The target was 6-carboxy-5,6,7,8-tetrahydropterin synthase.

Target sequence: MIQVTKRVEFCAAHRYANPRWSEEENRRVFGKCGNVHGHNYILEVTVEGEPSPDTGMVMDLKALKDLIIEAVVDRFDHKDLNQDVPYFKEKNPTPENLAVVIWELLEARLEGRQGHRLHRIRLHENGSFFVDYYGEHAGHAERI

Starting antibody Fv, with heavy and light chains each numbered sequentially: VH: QITLKESGPTLVKPTQTLTLTCTFSGFSGSRPPRAVSWIRQPPGKALEWLASIIVIDIKGYNPSLKSRLTVTKDTSKNQVVLTMTNMDPVDTATYYCARLEVVGKDYWGQGTLVTVSS VL: DIQMTQSPSSLSTSVGDRVTITCRASQDIYTMLAWYQQKPGKAPKLLIYDASRLKSGVASRFSGSGSGTDFTFTISSLQPEDVATYFCQQQDLATSTFGQGTKLEIK

Computed backbone of the complex, before any changes:
């Protein structure tokens, strides 16, 4: 199995709050993250599979790029994640939660394709800090 | 071959709470459903999305009905449960559970008619 | 909230005719739009996804086009078995909105 990774960038704004808490409690817990602020995110999408005998590729990297842009970047780029993106009305748009949603958006488009599967999402919020997500069901078989 | 089936009461009185269960099966060697959606259709009328639940407990609700809806997932039973409070005769409809998250594929239950009357 | 406005609400035409149904989204939904066929007493059946892509096994007389806010569904040559109600749907992971439907009948 060969892993191929495509890296893309997008920028977005967010803030953190718990609507069940008082303003004092929110300020104590979230601090400055309670104010709207932004990041230049770096998204790495890793796909795993066997190279095609006809092309030598696990997946065409232009096709992978286009899929990532269509499924993820177009939805998040230059957006206020709390206001403009439906997934974060009741969940804080943390890099952890972003990674889960990004995985689901990509998986929705990859499941119908042969020869490769989503392996890892890496989402950098800044130059030194990132979240890795391998999918909650990676390696698990459904028993029905 | 993924199968979804709705179960629950077919007759509910006004003001009562409706609880519907979606049971999914046929996932031999496959991943479990990553999302389940509830959609209803009053007789002769449009399809209306109610709620969705996604793996990792992300939920979406139709904003016009959000105060009345709760969706939960019981992975040990392969079930998704929809609860809708304060039922009214206008809520009479066929209720479907569906797996619509996979692009280019759709899996629908057969639907269950729920009638709300005195 | 995204609203999907579908037109016309009903259409009666002849076998062999070209059928056109439109759907307008209240906000930019890119190409995240599906078209469904529903026959009485049955669950809906997906025909078109990503605005223009035909689901496997669906007859080639069905097609879709559009992006952004304006979308069109076409049956190039109406067949008797195409009598049904057709719905557009915003395809999204966490939220989904259907158009009000178009009842298609044969004269």
């Amino acid at each position: 199995m060969i892993q191929v990774t495509k890296r893309v960038e997008f920028c977005a704004a967010h803030r953190y709050a718990n609507p069940r808490w008082s303003e004092e409690e929110n300020r104590r817990v979230f601090g400055k993250c309670g104010n709207v602020h932004g990041h230049n995110y770096i998204l790495e999408v890793t796909v795993e599979g066997e190279p095609s005998p006809d092309t030598g590729m696990v997946m065409d990297l232009k096709a992978l790029k286009d899929l990532i842009i269509e499924a993820v970047v177009d939805r998040f780029d230059h957006k206020d994640l709390n206001q403009d993106v439906p997934y974060f009305k009741e969940k804080n748009p943390t890099p952890e939660n972003l990674a889960v949603v990004i995985w689901e958006l990509l998986e929705a488009r990859l499941e119908g394709r042969q020869g490769h599967r989503l392996h890892r999402i890496r989402l950098h919020e800044n130059g030194s800090f990132f979240v890795d997500y391998y999918g909650e069901h990676a390696g698990h078989a459904e028993r029905i | 071959q993924i199968t979804l089936k709705e179960s629950g009461p077919t007759l509910v009185k006004p003001t009562q709470t409706l609880t519907l269960t979606c049971t999914f099966s046929g996932f031999s060697g496959s991943r479990p459903p990553r999302a389940v959606s509830w959609i209803r259709q009053p007789p002769g009328k449009a399809l209306e999305w109610l709620a969705s639940i996604i793996v990792i407990d992300i939920k979406g609700y139709n904003p016009s009905l959000k105060s009345r809806l709760t969706v939960t997932k019981d992975t040990s039973k392969n079930q998704v449960v929809l609860t809708m409070t304060n039922m009214d005769p206008v809520d009479t409809a066929t209720y479907y559970c569906a797996r619509l998250e996979v692009v280019g594929k759709d899996y629908w239950g057969q639907g269950t008619l729920v009638t709300v009357s005195s | 909230d995204i609203q999907m406005t579908q037109s016309p609400s009903s259409l009666s035409t002849s076998v062999g005719d070209r059928v056109t149904i439109t759907c307008r989204a209240s906000q930019d939904i890119y190409t995240m739009l599906a078209w469904y066929q529903q026959k009485p007493g049955k669950a809906p059946k997906l025909l078109i996804y990503d605005a223009s892509r035909l689901k496997s096994g669906v007859a080639s007389r069905f097609s879709g086009s559009g992006s952004g806010t304006d979308f069109t569904f076409t049956i190039s040559s109406l067949q008797p078995e195409d009598v049904a109600t057709y719905f557009c749907q915003q395809q999204d992971l966490a939220t989904s909105t259907f158009g009000q439907g178009t009842k298609l009948e044969i004269k």

Every structure and every effect on binding described here was computed, not measured.

## Step 1: light L93T

The change L93T put threonine in place of light Leu93, a CDR-L3 residue that rested against the target's Tyr87, Glu104 and Leu105. It was predicted to weaken binding greatly. The model could no longer place the antibody reliably, leaving no new contacts to interpret. Threonine is shorter and more polar than leucine, and probably could not fill the space between the target's aromatic ring and the neighboring helix. The starting sequence remained the working design.

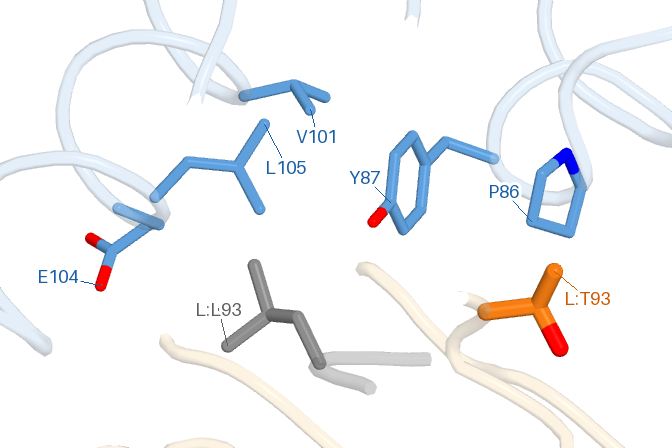
Light L93T overlaid on the earlier pose near target Tyr87, Glu104 and Leu105, with the old side chain in gray, the new one in orange and target residues in blue. Each close-up shows one of several predicted models, with close polar atoms joined by dashes; the text follows the consensus of the predictions, so the two can differ.

## Step 2: light D92I

Next door, light Asp92 formed a salt bridge with target Arg75 and both touched and hydrogen-bonded to target Tyr87. With D92I, the antibody was far less likely to bind, by the model, and no dependable complex emerged. Isoleucine offers neither a charge nor a side-chain hydrogen bond, so the loss of polar pairing was the likely cause. The aspartate stayed.

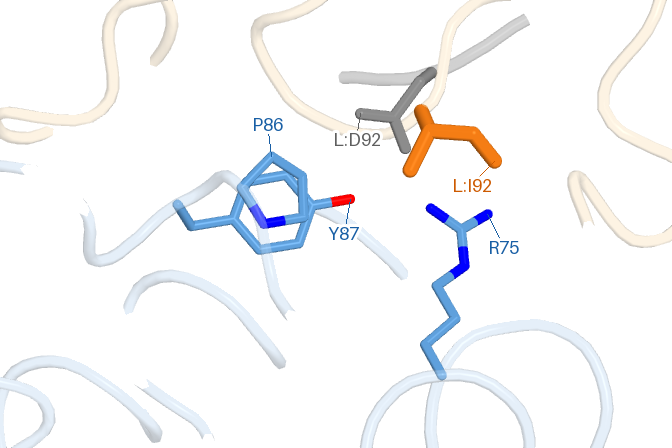
Light D92I superimposed on the earlier pose, beside target Arg75, Pro86 and Tyr87.

## Step 3: heavy R34L

In CDR-H1, R34L replaced heavy Arg34, which lay against target Glu104 and made a salt bridge with it. The change was expected to reduce affinity sharply and was dropped. The variant's position on the target was too uncertain to assign contacts. Leucine retained some bulk, but presumably left the target's carboxylate without a polar partner.

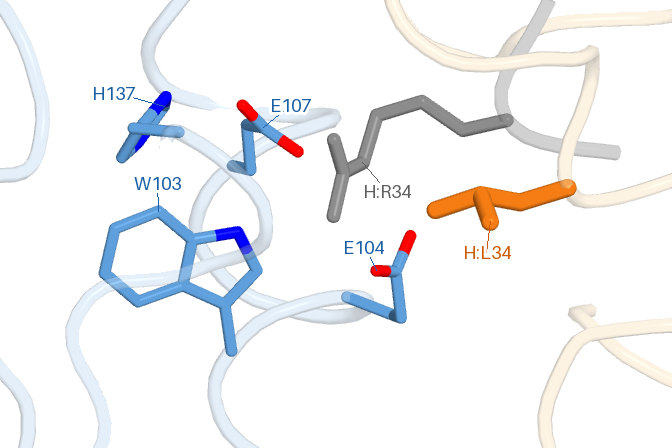
Heavy R34L with target Trp103, Glu104, Glu107 and His137.

## Step 4: heavy D57N

Heavy Asp57, in CDR-H2, only grazed target Lys91, and D57N turned its acid into a neutral amide. This was predicted to strengthen binding, and the variant became the working design.

Heavy Asn57 settled against target Glu142 and hydrogen-bonded to it. The antibody also shifted, with heavy Ile56 leaving target Val100 for target His140. Asparagine has nearly the shape of aspartate, but it can donate a hydrogen bond to a glutamate that aspartate would repel, which plausibly explained the gain.

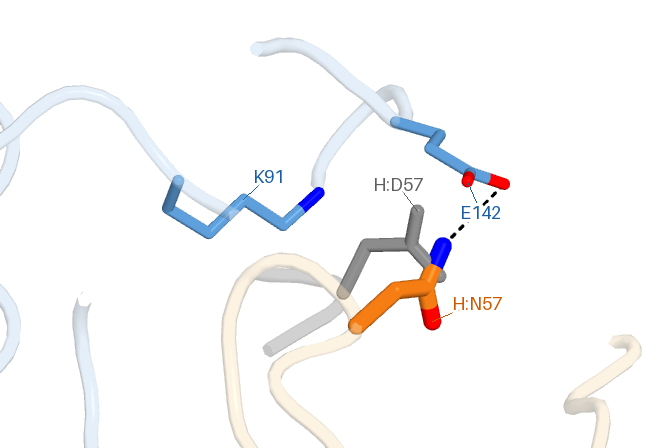
Heavy D57N with target Lys91 and Glu142.

## Step 5: light L93F

L93F introduced an aromatic ring where light Leu93 met the target's Tyr87, Glu104 and Leu105. By the model, this variant was much less likely to bind, and it had no trustworthy bound arrangement. Phenylalanine is hydrophobic too, but its broad, rigid ring may have been too large. Taken with the threonine result, this suggested a site selective for size as well as nonpolar character. Leucine was kept.

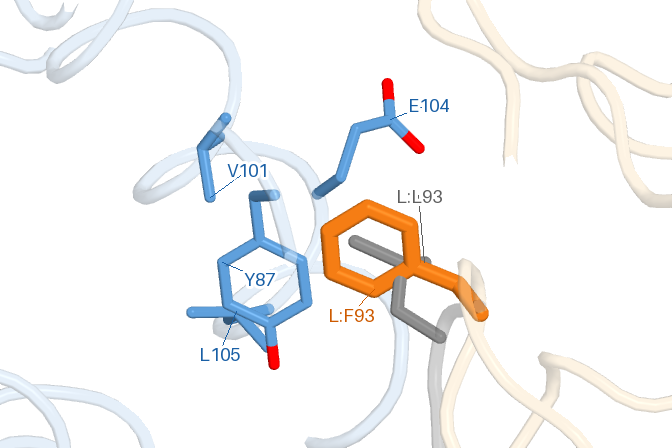
Light L93F among target Tyr87, Val101, Glu104 and Leu105.

## Step 6: heavy R34H

The change R34H substituted histidine for heavy Arg34, which still touched target Glu104 and paired with its charge. Predicted affinity was essentially unchanged, and the working design kept arginine. The histidine stayed in contact with that glutamate and made a hydrogen bond in place of the salt bridge. A full positive charge therefore seemed dispensable, provided the side chain supplied both close contact and a polar interaction.

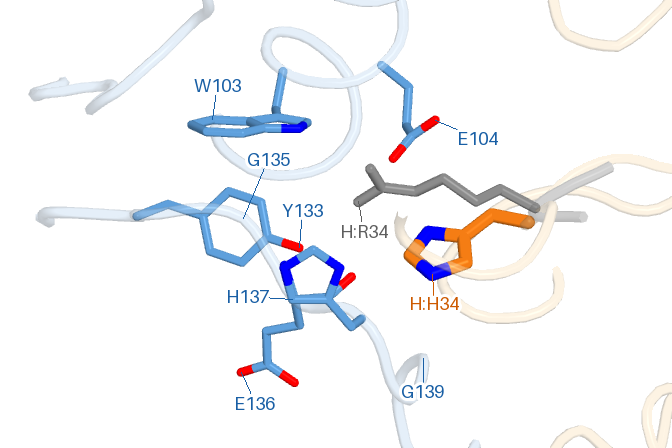
Heavy R34H and nearby target residues, including Trp103, Glu104, Glu136 and His137.

## Step 7: heavy N57Y

Heavy Asn57 was nestled against target Glu142 and hydrogen-bonded to it when N57Y exchanged it for tyrosine. A large reduction in affinity was expected, so asparagine was retained. The model gave no clear placement for the variant. Tyrosine can also donate a hydrogen bond, but its hydroxyl sits at the far end of a bulky ring, probably a poor match for the spacing that suited a short amide.

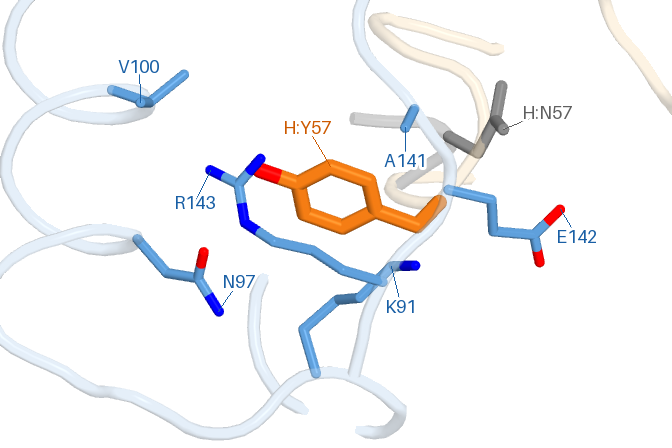
Heavy N57Y overlaid on the earlier pose, near target Lys91, Asn97, Val100 and Glu142.

## Step 8: light A94L

In CDR-L3, A94L enlarged light Ala94, which touched target Tyr87. The change was expected to enhance affinity and was carried forward alongside heavy D57N.

Light Leu94 reached target Pro86 as well as Tyr87. Elsewhere, light Tyr30 gained contact with target Glu70, and light Met32 traded target Arg75 for Glu70 and Arg109. Light Asp92 lost its hydrogen bond to target Tyr87, and heavy Ile58 lost a contact with target Lys91. Fuller coverage of the proline and tyrosine rings was a likely source of the benefit, though the surrounding adjustments may have contributed.

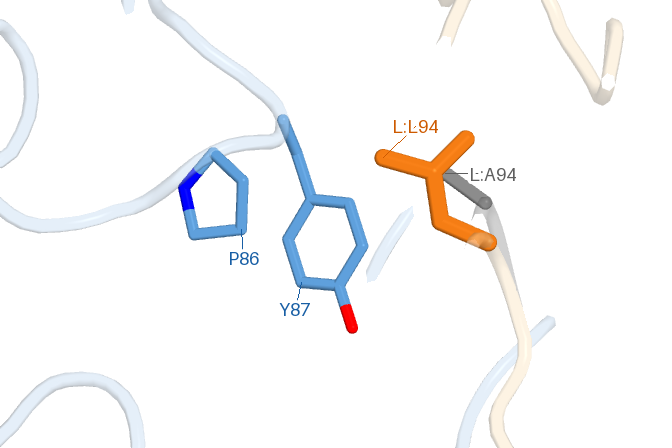
Light A94L beside target Pro86 and Tyr87.

## Step 9: heavy I56E

I56E placed glutamate at heavy Ile56 in CDR-H2, which leaned on the target's Asn97 and His140 and made a backbone hydrogen bond to target Lys91. The model predicted that this would weaken binding severely, and it found no convincing complex. A backbone bond does not require a particular side chain, so the cost more likely came from losing nonpolar contact and bringing a negative charge near target Glu142. Isoleucine remained.

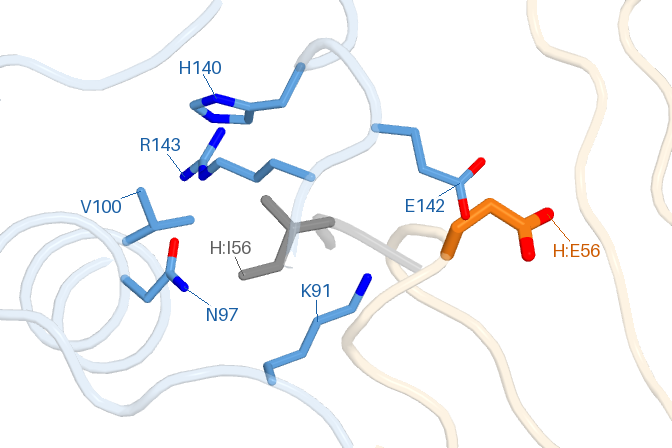
Heavy I56E superimposed on the earlier pose, with target Lys91, Asn97, His140 and Glu142.

## Step 10: light L93I

With L93I, light Leu93 gave way to its isomer at the site formed by target Tyr87, Glu104 and Leu105. The variant was about as likely to bind as the working design, by the model, and was not adopted.

Isoleucine touched the same target residues. Heavy Arg34 added contact and a salt bridge with target Glu136, and heavy Ile58 met target Lys91 again, without any net predicted benefit. Set against threonine and phenylalanine, the result pointed to a need for a medium-sized aliphatic side chain, with some freedom in its branching.

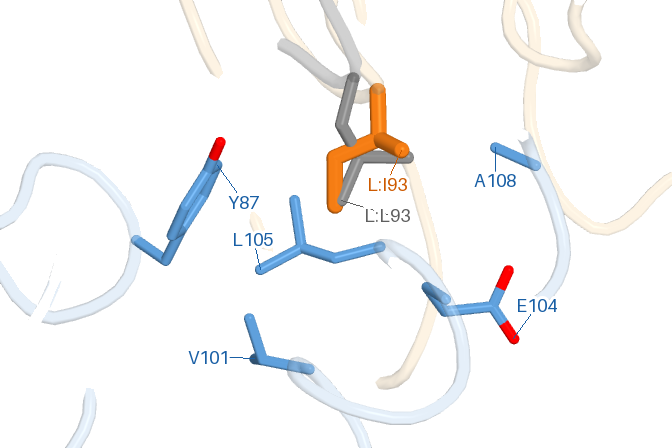
Light L93I among target Tyr87, Val101, Glu104, Leu105 and Ala108.

## Step 11: heavy R34S

By this point heavy Arg34 lay along target Glu104 and formed salt bridges with both it and target Glu107. Shortening it through R34S was expected to reduce affinity substantially, and arginine stayed.

Serine still hydrogen-bonded to target Glu104, but the close packing and the salt bridges were gone. Since histidine had been tolerated and leucine had not, the position appeared to need size and polarity together.

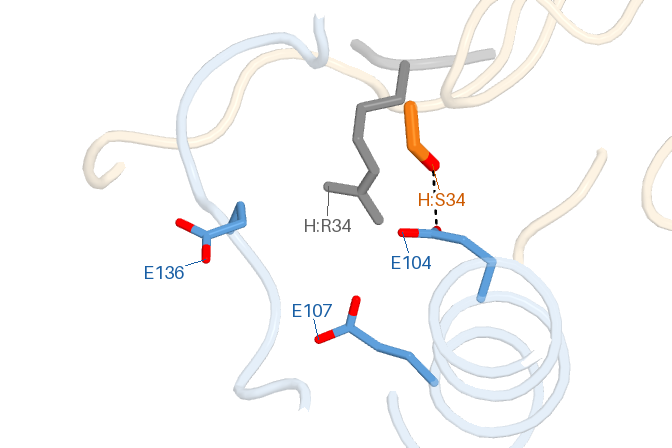
Heavy R34S with target Glu104, Glu107 and Glu136.

## Step 12: heavy G104S

G104S added a small side chain at heavy Gly104, a CDR-H3 residue with no consistent target contact. The resulting antibody was more likely to bind, by the model, and became the working design.

The serine merely brushed target Glu111 and Gly112. Light Thr31 gained a hydrogen bond to target Arg109, and heavy Ile58 regained contact with target Lys91. Less favorably, heavy Glu101 came near the similarly charged target Glu104, and heavy Arg34 lost its salt bridge to target Glu107. These mixed contacts did not clearly explain the gain, although replacing a flexible glycine may have steadied the loop.

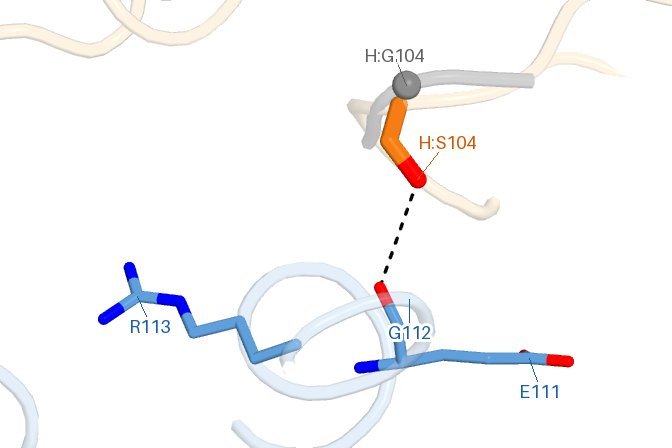
Heavy G104S beside target Glu111, Gly112 and Arg113.

## Step 13: heavy R31T

In CDR-H1, R31T replaced heavy Arg31, which made only glancing contact with target Glu136 and His137. It was predicted neither to strengthen nor to weaken binding appreciably, and was left out. Threonine sat against target His137 and hydrogen-bonded to its backbone, while heavy Glu101 was no longer close to target Glu104. The contacts looked more favorable and did not account for the neutral result, but this position may simply have contributed little.

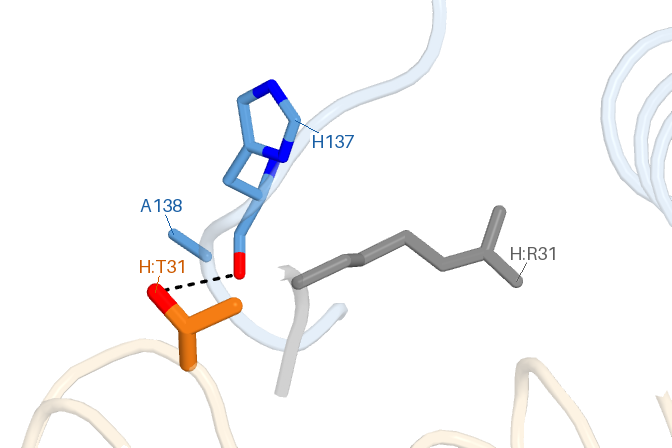
Heavy R31T near target His137 and Ala138, with the earlier binder overlaid on the new pose.

## Step 14: heavy I58P

Heavy Ile58 touched the target's Tyr87 and Lys91, and I58P put proline at this CDR-H2 position. Binding was predicted to weaken markedly, and the change was set aside. No reliable docking remained to inspect. Proline restricts the backbone and lacks an amide hydrogen, so it may have distorted the segment carrying heavy Ile56 and Asn57, besides giving up isoleucine's reach.

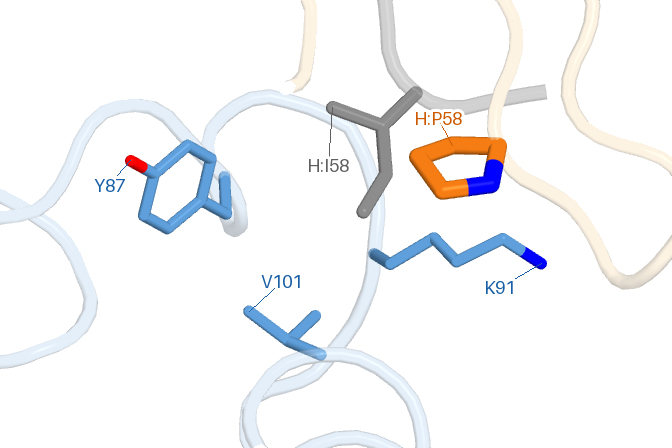
Heavy I58P with target Tyr87, Lys91 and Val101.

## The final design and what the predictions favored

The best design overall was the working design from step 12, carrying heavy D57N + heavy G104S + light A94L. By the model, it was far more likely to bind than the starting antibody, and its interface was predicted with confidence.

Final sequence: VH: QITLKESGPTLVKPTQTLTLTCTFSGFSGSRPPRAVSWIRQPPGKALEWLASIIVINIKGYNPSLKSRLTVTKDTSKNQVVLTMTNMDPVDTATYYCARLEVVSKDYWGQGTLVTVSS VL: DIQMTQSPSSLSTSVGDRVTITCRASQDIYTMLAWYQQKPGKAPKLLIYDASRLKSGVASRFSGSGSGTDFTFTISSLQPEDVATYFCQQQDLLTSTFGQGTKLEIK

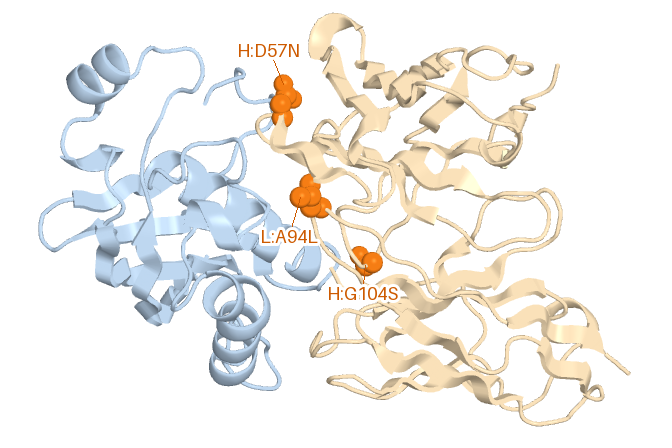
The whole final complex, with the target in pale blue, the binder in pale orange and side chains that differ from the start as orange spheres.

The predictions favored aliphatic side chains around target Tyr87: leucine or isoleucine at light 93, leucine over alanine at light 94, and isoleucine at heavy 58. Heavy 56 likewise did better with isoleucine than with glutamate.

Among the polar positions, they favored aspartate at light 92 opposite target Arg75, a sizeable polar residue such as arginine or histidine at heavy 34 against target Glu104, and a compact neutral donor, asparagine, at heavy 57 for target Glu142. Serine was preferred to glycine at heavy 104, perhaps indirectly. The final model also paired heavy Lys105 with target Glu111, light Asp50 with target Arg109 and Arg113, and the backbones of heavy Val103 and target Ala108, though no step tested these.

The changes to avoid, by the model, were a small polar or large aromatic residue at light 93, a nonpolar replacement for the acid at light 92, a very short or purely nonpolar side chain at heavy 34, an acid at heavy 56, a bulky ring at heavy 57 and proline at heavy 58.